# Recognizing a loop and helix surface on a barstar domain

A tryptophan set in a loop is the landmark of this site, with an asparagine and an acidic stretch of helix close by. The target is a barstar (barnase inhibitor) domain-containing protein from Streptomyces, and the binder is a helical miniprotein of 65 residues. All structures and binding effects described here are computed, not measured.

Target sequence: MTGPTPTPPPGPGRYTATLRLDGVRDKAGFLDRCAQDLGLPAWFGQNWDALADCLRDLSWWGRPEEGFVLRVHGWEAFRTAAPEAAATAAEVFAEATGHWADRGTPLTVRYE

Starting design: SLIKLFIRESENYESWLEDYKKYKKLVKENPTPENKKGLKYHEFKRKKIKELVDILDKLIRIASQ

The predicted pose of the binder on its target:
């Protein structure tokens, strides 16, 4: 076992990402915009399980001391256009919020 | 319900399979180390979800008798 690795410096106090759902009308569009706006890794599949995997990782956002905020802009229009996809997206976000709460790093999802 | 979960995970499997086919083609055309690592991840997820679907199918058969 190697000696202790230096702890990386804390990031900015809070990391905020914005998911822009303007014009998004279905599951495929939602997942594509997630890949673009959240900086998802190249291996991201275009499916809900892959999004959940990415949201439990978030290593490319750093390690902010005050946690993460995901602003979801345009949510109500998306819910109207694709209610089943929106319900699934909300479940995925809720599971991710629980995952990060269990680790002591809050992930807050704000629907705007 | 067990049937609703089976339907959901079967759809999940179909999504991973379709994504695997597309991603395999992309990796064949651009075989960087990062893309090859992603292909192994896709293969792993597809196999694990298939195992889950098969287990759910077996449980439904048991419960229906």
């Amino acid at each position: 076992m190697t000696g202790p690795t230096p702890t990386p410096p804390p990031g900015p106090g809070r990391y905020t990402a914005t998911l822009r759902l303007d014009g998004v009308r279905d599951k495929a569009g939602f997942l594509d915009r997630c890949a673009q706006d959240l900086g998802l890794p190249a291996w991201f599949g275009q499916n809900w399980d892959a999004l959940a995997d990415c949201l439990r990782d978030l290593s490319w956002w750093g390690r902010p001391e005050e946690g993460f905020v995901l602003r979801v802009h345009g949510w109500e229009a998306f819910r109207t256009a694709a209610p089943e996809a929106a319900a699934t997206a909300a479940e995925v976000f809720a599971e991710a919020t629980g995952h990060w709460a269990d680790r002591g790093t809050p992930l807050t999802v704000r629907y705007e | 319900s067990l049937i609703k979960l089976f339907i959901r995970e079967s759809e999940n499997y179909e999504s991973w399979l379709e994504d695997y086919k597309k991603y395999k083609k992309l990796v064949k055309e651009n075989p960087t180390p990062e893309n090859k690592k992603g292909l192994k991840y896709h293969e792993f997820k597809r196999k694990k979800i298939k195992e889950l679907v098969d287990i759910l199918d077996k449980l439904i058969r048991i419960a229906s008798q």

The loop tryptophan is W43. At the start, binder Y23 and Y41 rest against it, and binder H42 hydrogen-bonds to its backbone. From the binder's first helix, S15, W16 and D19 gather around target N47. From the second, K45 forms salt bridges with target D49 and D53.

## Round 1: N12D

Binder N12, in the first helix, only grazes target N47 and D49. Changing it to aspartate is predicted to diminish binding sharply, and the starting design stays. No reliable binding arrangement emerges, perhaps because the added negative charge lies near target D49 with nothing new to offset it.

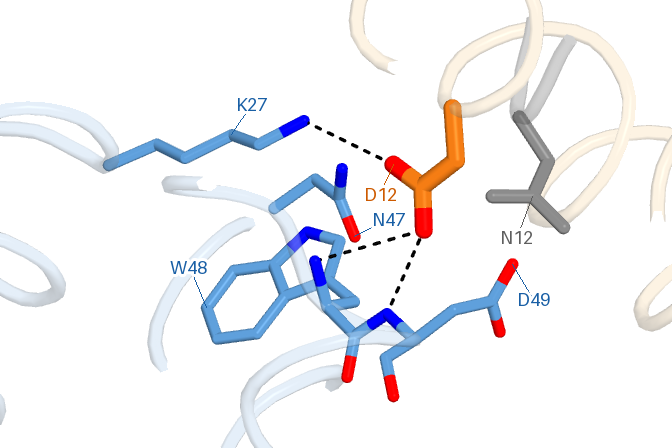
N12D beside target K27, N47, W48 and D49, with the old side chain gray, the new one orange and target residues blue. Dashes in these pictures mark polar contacts in a single prediction; only those that persist from model to model count as bonds in the text.

## Round 2: N12D and L52R

The same change near target N47 and D49 is paired with L52R, at a second-helix leucine that has no lasting target contact. The pair comes out ahead in the prediction, and both changes are carried forward.

The binder shifts on the target. Its D12 accepts hydrogen bonds from the backbone of target W48 and D49, a classic role for a carboxylate at the start of a helix, while its R52 forms a salt bridge with D49. Binder R8 now reaches target W48, T88 and E91, although binder D19 loses contacts with G45 and N47. Since N12D alone fares poorly, L52R makes the difference, probably by balancing charge near target D49.

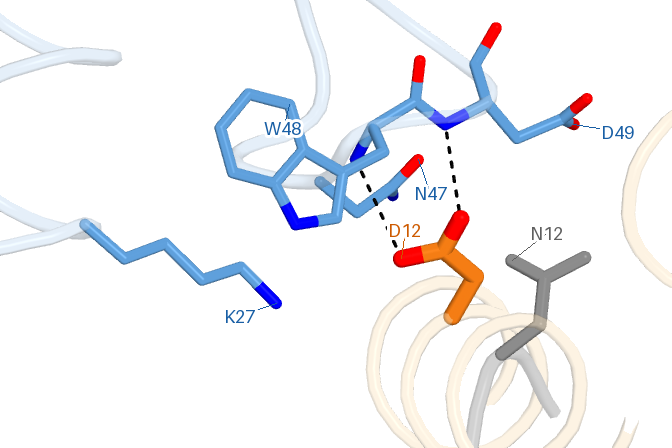
N12D with target K27, N47, W48 and D49.

## Round 3: K45Y and I49H

In the binder's second helix, K45 bridges target D49 and D53, and I49 leans on D49. With tyrosine and histidine in their places, the design falls far behind in the prediction and is set aside. It finds no convincing placement. Lost charge pairing is a likely cause, though the histidine may also fit poorly.

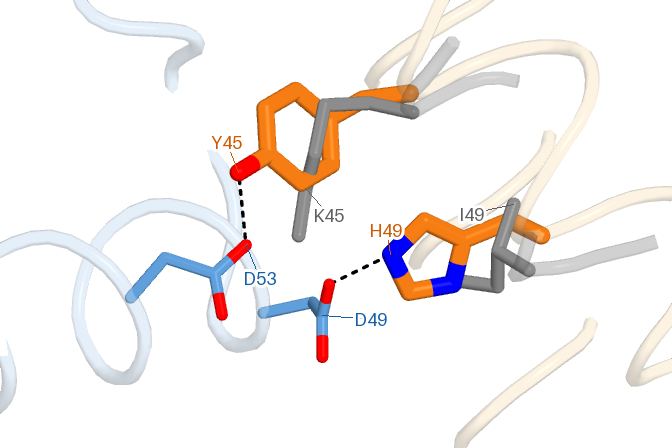
K45Y and I49H with target D49 and D53.

## Round 4: D12Q and R52K

Binder D12 holds the backbone of target W48 and D49, while binder R52 pairs with D49. Substituting glutamine and lysine is predicted to diminish binding greatly, so neither is kept. The modelled complex is uncertain. A longer, neutral side chain may suit those backbone amides less well, and lysine may not reproduce arginine's reach.

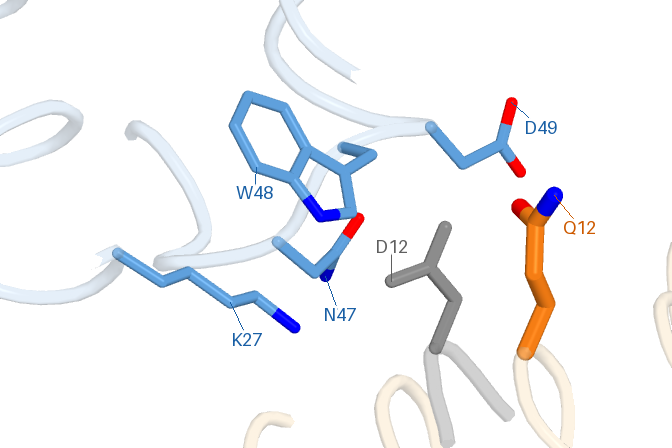
D12Q with target K27, N47, W48 and D49.

## Round 5: R8Q and K45M

Binder R8, in the first helix, lies against target W48 and T88 and pairs with E91 and E95. Binder K45 pairs with target D49 and D53. The variant with glutamine and methionine comes out far behind the best design so far in the prediction, without a dependable pose. Both changes remove positive charge facing acidic residues, which plausibly explains the loss.

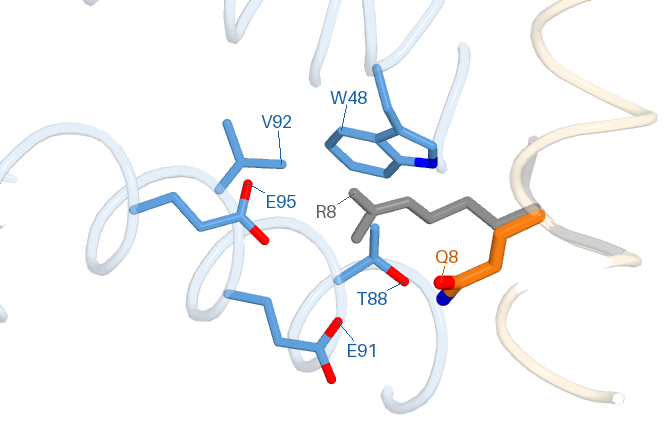
R8Q, overlaid on the earlier design's pose, with target W48, T88, E91 and E95.

## Round 6: S15N and R52Q

This round alters binder S15, which hydrogen-bonds to target N47, and binder R52, the partner of target D49. Predicted binding diminishes steeply, and the changes are dropped. With no trustworthy structure, the reasons are tentative: asparagine may crowd a spot suited to serine, and glutamine cannot form a salt bridge.

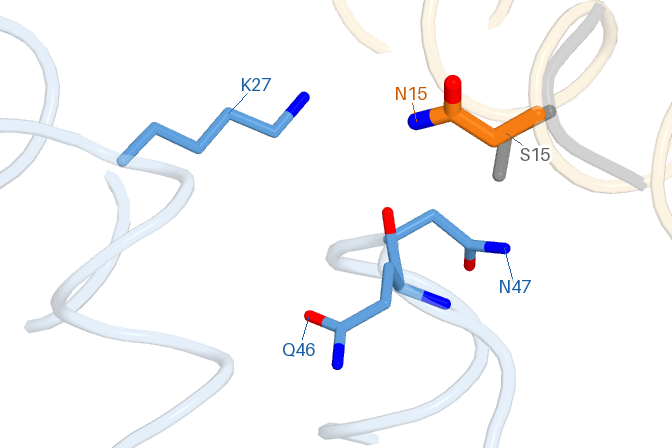
S15N, overlaid on the earlier design's pose, with target K27, Q46 and N47.

## Round 7: R8F and K45R

Phenylalanine replaces binder R8 beside target W48, T88, E91 and E95, and arginine replaces binder K45 at target D49 and D53. The prediction puts this pair far behind, with no settled orientation, and it is discarded. An aromatic ring could pack against tryptophan but cannot pair with glutamates. The bulkier charged group at position 45 may contribute too.

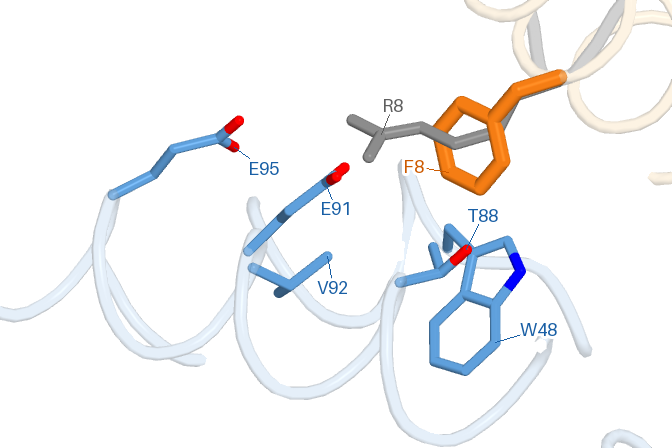
R8F, overlaid on the earlier design's pose, with target W48, T88, E91 and E95.

## Round 8: W16H

Binder W16, in the first helix, covers target N47, D49 and A50 and hydrogen-bonds to D49. Histidine here is predicted to boost binding greatly, giving a new best design so far.

The smaller ring gives up the contact with target A50 but hydrogen-bonds to both N47 and D49. Elsewhere, binder Y41 settles against target D53, and binder D12 moves off N47. The gain belongs to this single change, probably because a compact ring that can both donate and accept hydrogen bonds suits so polar a patch.

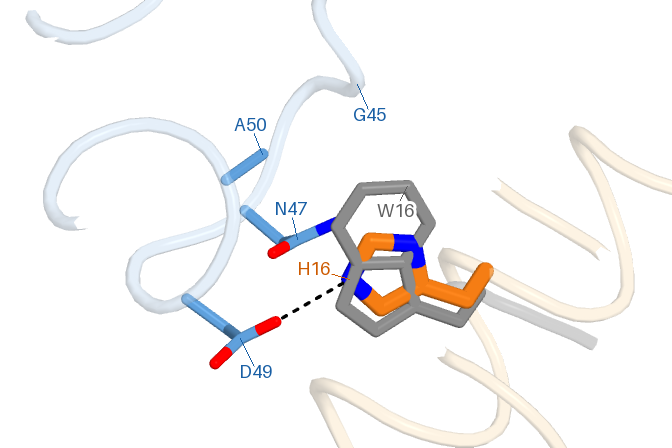
W16H with target G45, N47, D49 and A50.

## Round 9: D19H and Y41M

Binder D19 brushes target G45 and Q46. Binder Y41, in the second helix, sits against target W43 and D53 and hydrogen-bonds to D53. Together, histidine and methionine come out far behind in the prediction and are not retained.

Binder H19 and S15 both gain hydrogen bonds to the backbone of target G45. Binder M41 still touches W43 but no longer engages D53, a loss that may outweigh the new loop contacts.

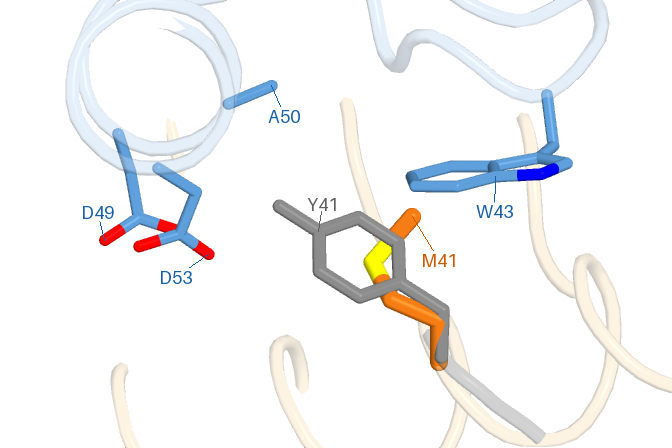
Y41M with target W43, D49, A50 and D53.

## Round 10: Y41H and K45N

Binder Y41 and K45 share target D53 as a partner, and also contact W43 and D49 respectively. A large drop in predicted binding follows their replacement, leaving the best design so far unchanged. No clear complex forms in the model, possibly because both shorter side chains fall short of D53 and the lysine's charge is gone.

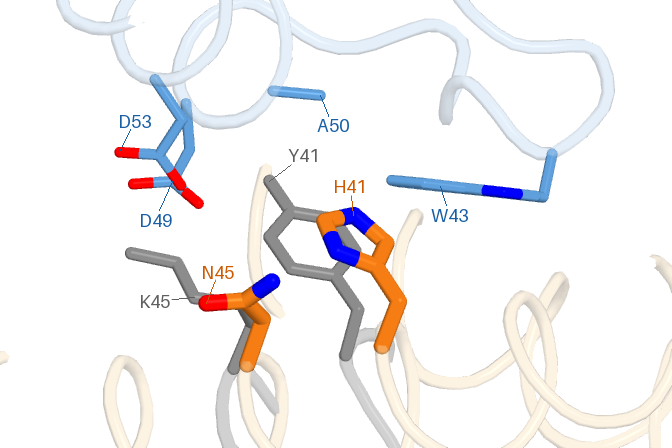
Y41H and K45N with target W43, D49, A50 and D53.

## Round 11: K40R

Binder K40, in the second helix, makes no persistent contact with the target. Arginine leaves predicted binding about the same and is not adopted. It also stays clear of the target, which fits a neutral exchange of like charges.

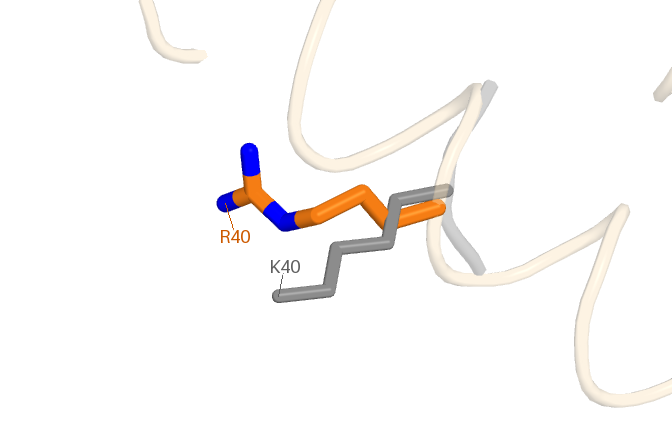
K40R, with no target residue near enough to draw.

## Round 12: H16Y and R52L

Binder H16 hydrogen-bonds to target N47 and D49, while binder R52 at this stage only skims D49. Tyrosine and leucine are predicted to diminish binding severely, and both are rejected.

Binder Y16 reaches target A50 and keeps a hydrogen bond to D49, but loses the one to N47. Binder L52 has no stable partner, and binder E9 now lies near the like-charged D49. A larger ring and poorer charge balance could each be responsible.

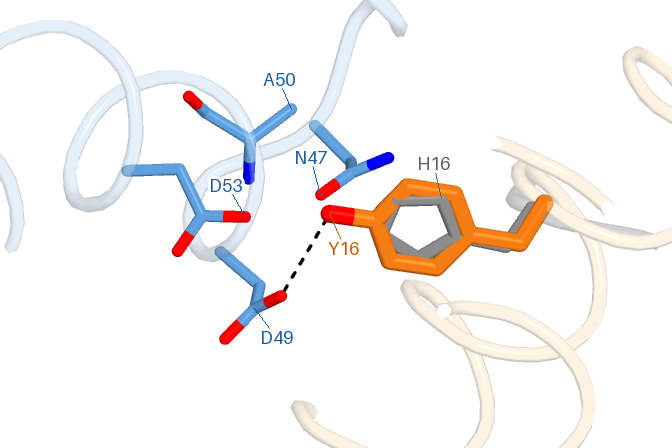
H16Y with target N47, D49, A50 and D53.

## Round 13: D19L and I49V

Binder D19 lightly touches target G45 and Q46, and binder I49 rests on target D49. With leucine and valine, the design comes out roughly level in the prediction and is not carried forward.

Binder L19 meets target G45, and V49 preserves the contact with D49. Binder R8 gains a salt bridge to target E95, and Y41 a contact with A50, without evident benefit. Both changed positions appear to allow some latitude.

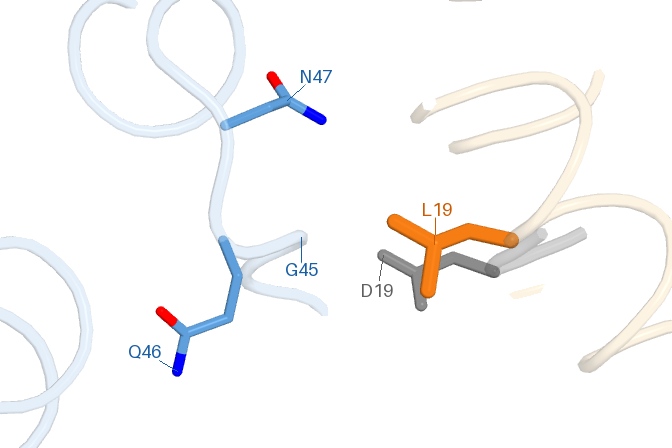
D19L with target G45, Q46 and N47.

## Round 14: Y23L and Y41R

Both binder tyrosines lie against target W43, with Y23 hydrogen-bonding to the backbone of A42 and Y41 to D53. Exchanging them for leucine and arginine leaves the design far behind in the prediction, so the tyrosines stay. No reliable pose is found. Arginine could in principle pair with D53, but that may not repay the loss of aromatic rings around W43.

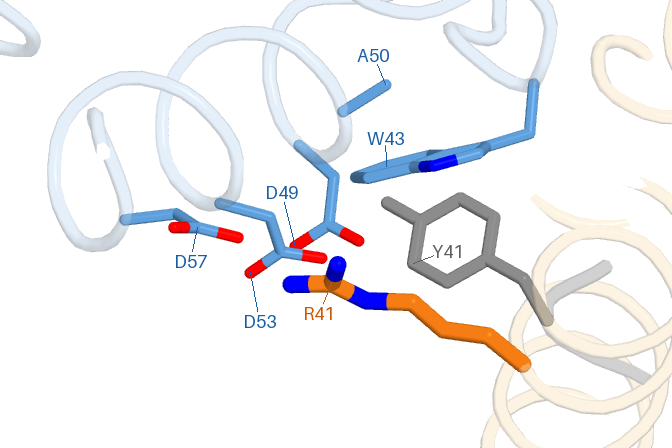
Y41R with target W43, D49, D53 and D57.

## Round 15: D12E and K37R

Binder D12 hydrogen-bonds to the backbone of target W48 and touches D49, while K37, in the binder's second helix, lies along target W43. These charge-preserving changes are predicted to diminish binding and are not kept.

Binder R37 still touches W43. Binder E12 bonds to the backbone of W48 and D49 and pairs with target K27, but binder E11 loses its own salt bridge to K27. The longer acid may simply displace its neighbor, though the contacts do not fully explain the decline.

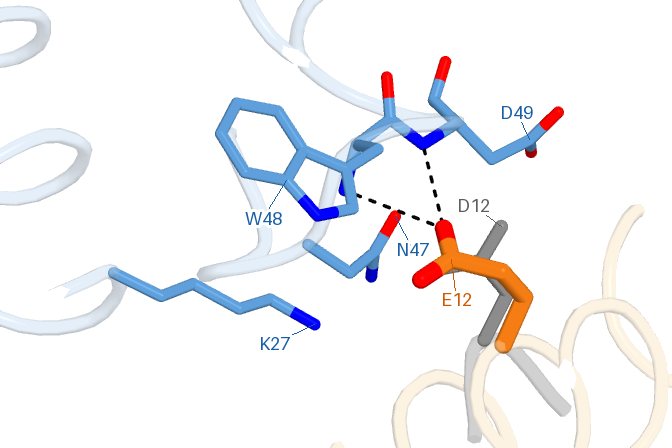
D12E with target K27, N47, W48 and D49.

## Round 16: P31G and R46Q

Binder P31, in the loop between the helices, and binder R46, in the second helix, have no sustained target contact. The variant comes out ahead in the prediction, and both changes are kept. Neither new residue engages the target, so the contacts do not explain the gain.

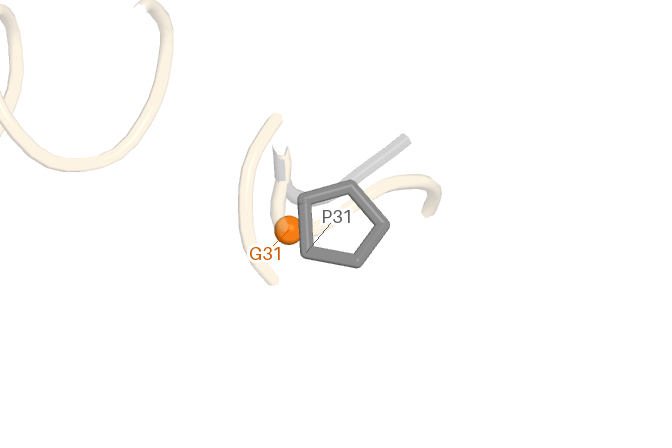
P31G, with no target residue near enough to draw.

## The final design

The best design overall carries N12D, W16H, P31G, R46Q and L52R. It comes out far ahead of the start in the prediction, with a confidently modelled interface.

Final sequence: SLIKLFIRESEDYESHLEDYKKYKKLVKENGTPENKKGLKYHEFKQKKIKERVDILDKLIRIASQ

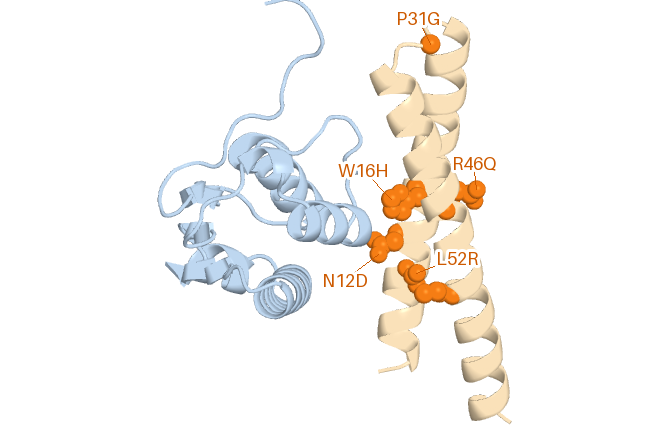
The final complex, with the target pale blue, the binder pale orange and side chains that differ from the start as orange spheres.

## What this target wants

The predictions favor positive charge facing the target's acids: binder K45 at D49 and D53, R52 at D49, and R8 at E91, where it also lies against W48 and T88. Around target N47 to D49 they favor compact polar side chains, namely serine at binder position 15, histidine at 16, and aspartate at 12 when R52 accompanies it. Binder E11 supplies a partner for target K27.

Along the target's loop, the favored design keeps binder Y23 and H42 bonded to the backbone, K37 against W43, and Y41 spanning W43 and D53. Binder positions 19, 40 and 49 appear to tolerate some variation.

The predictions argue against removing the interfacial positive charges, placing a bulky ring at 16, lengthening residue 12 or giving up the tyrosine at 41. Most of these warnings rest on paired changes, so the clearest individual evidence is for histidine at 16 and for arginine at 52 alongside D12.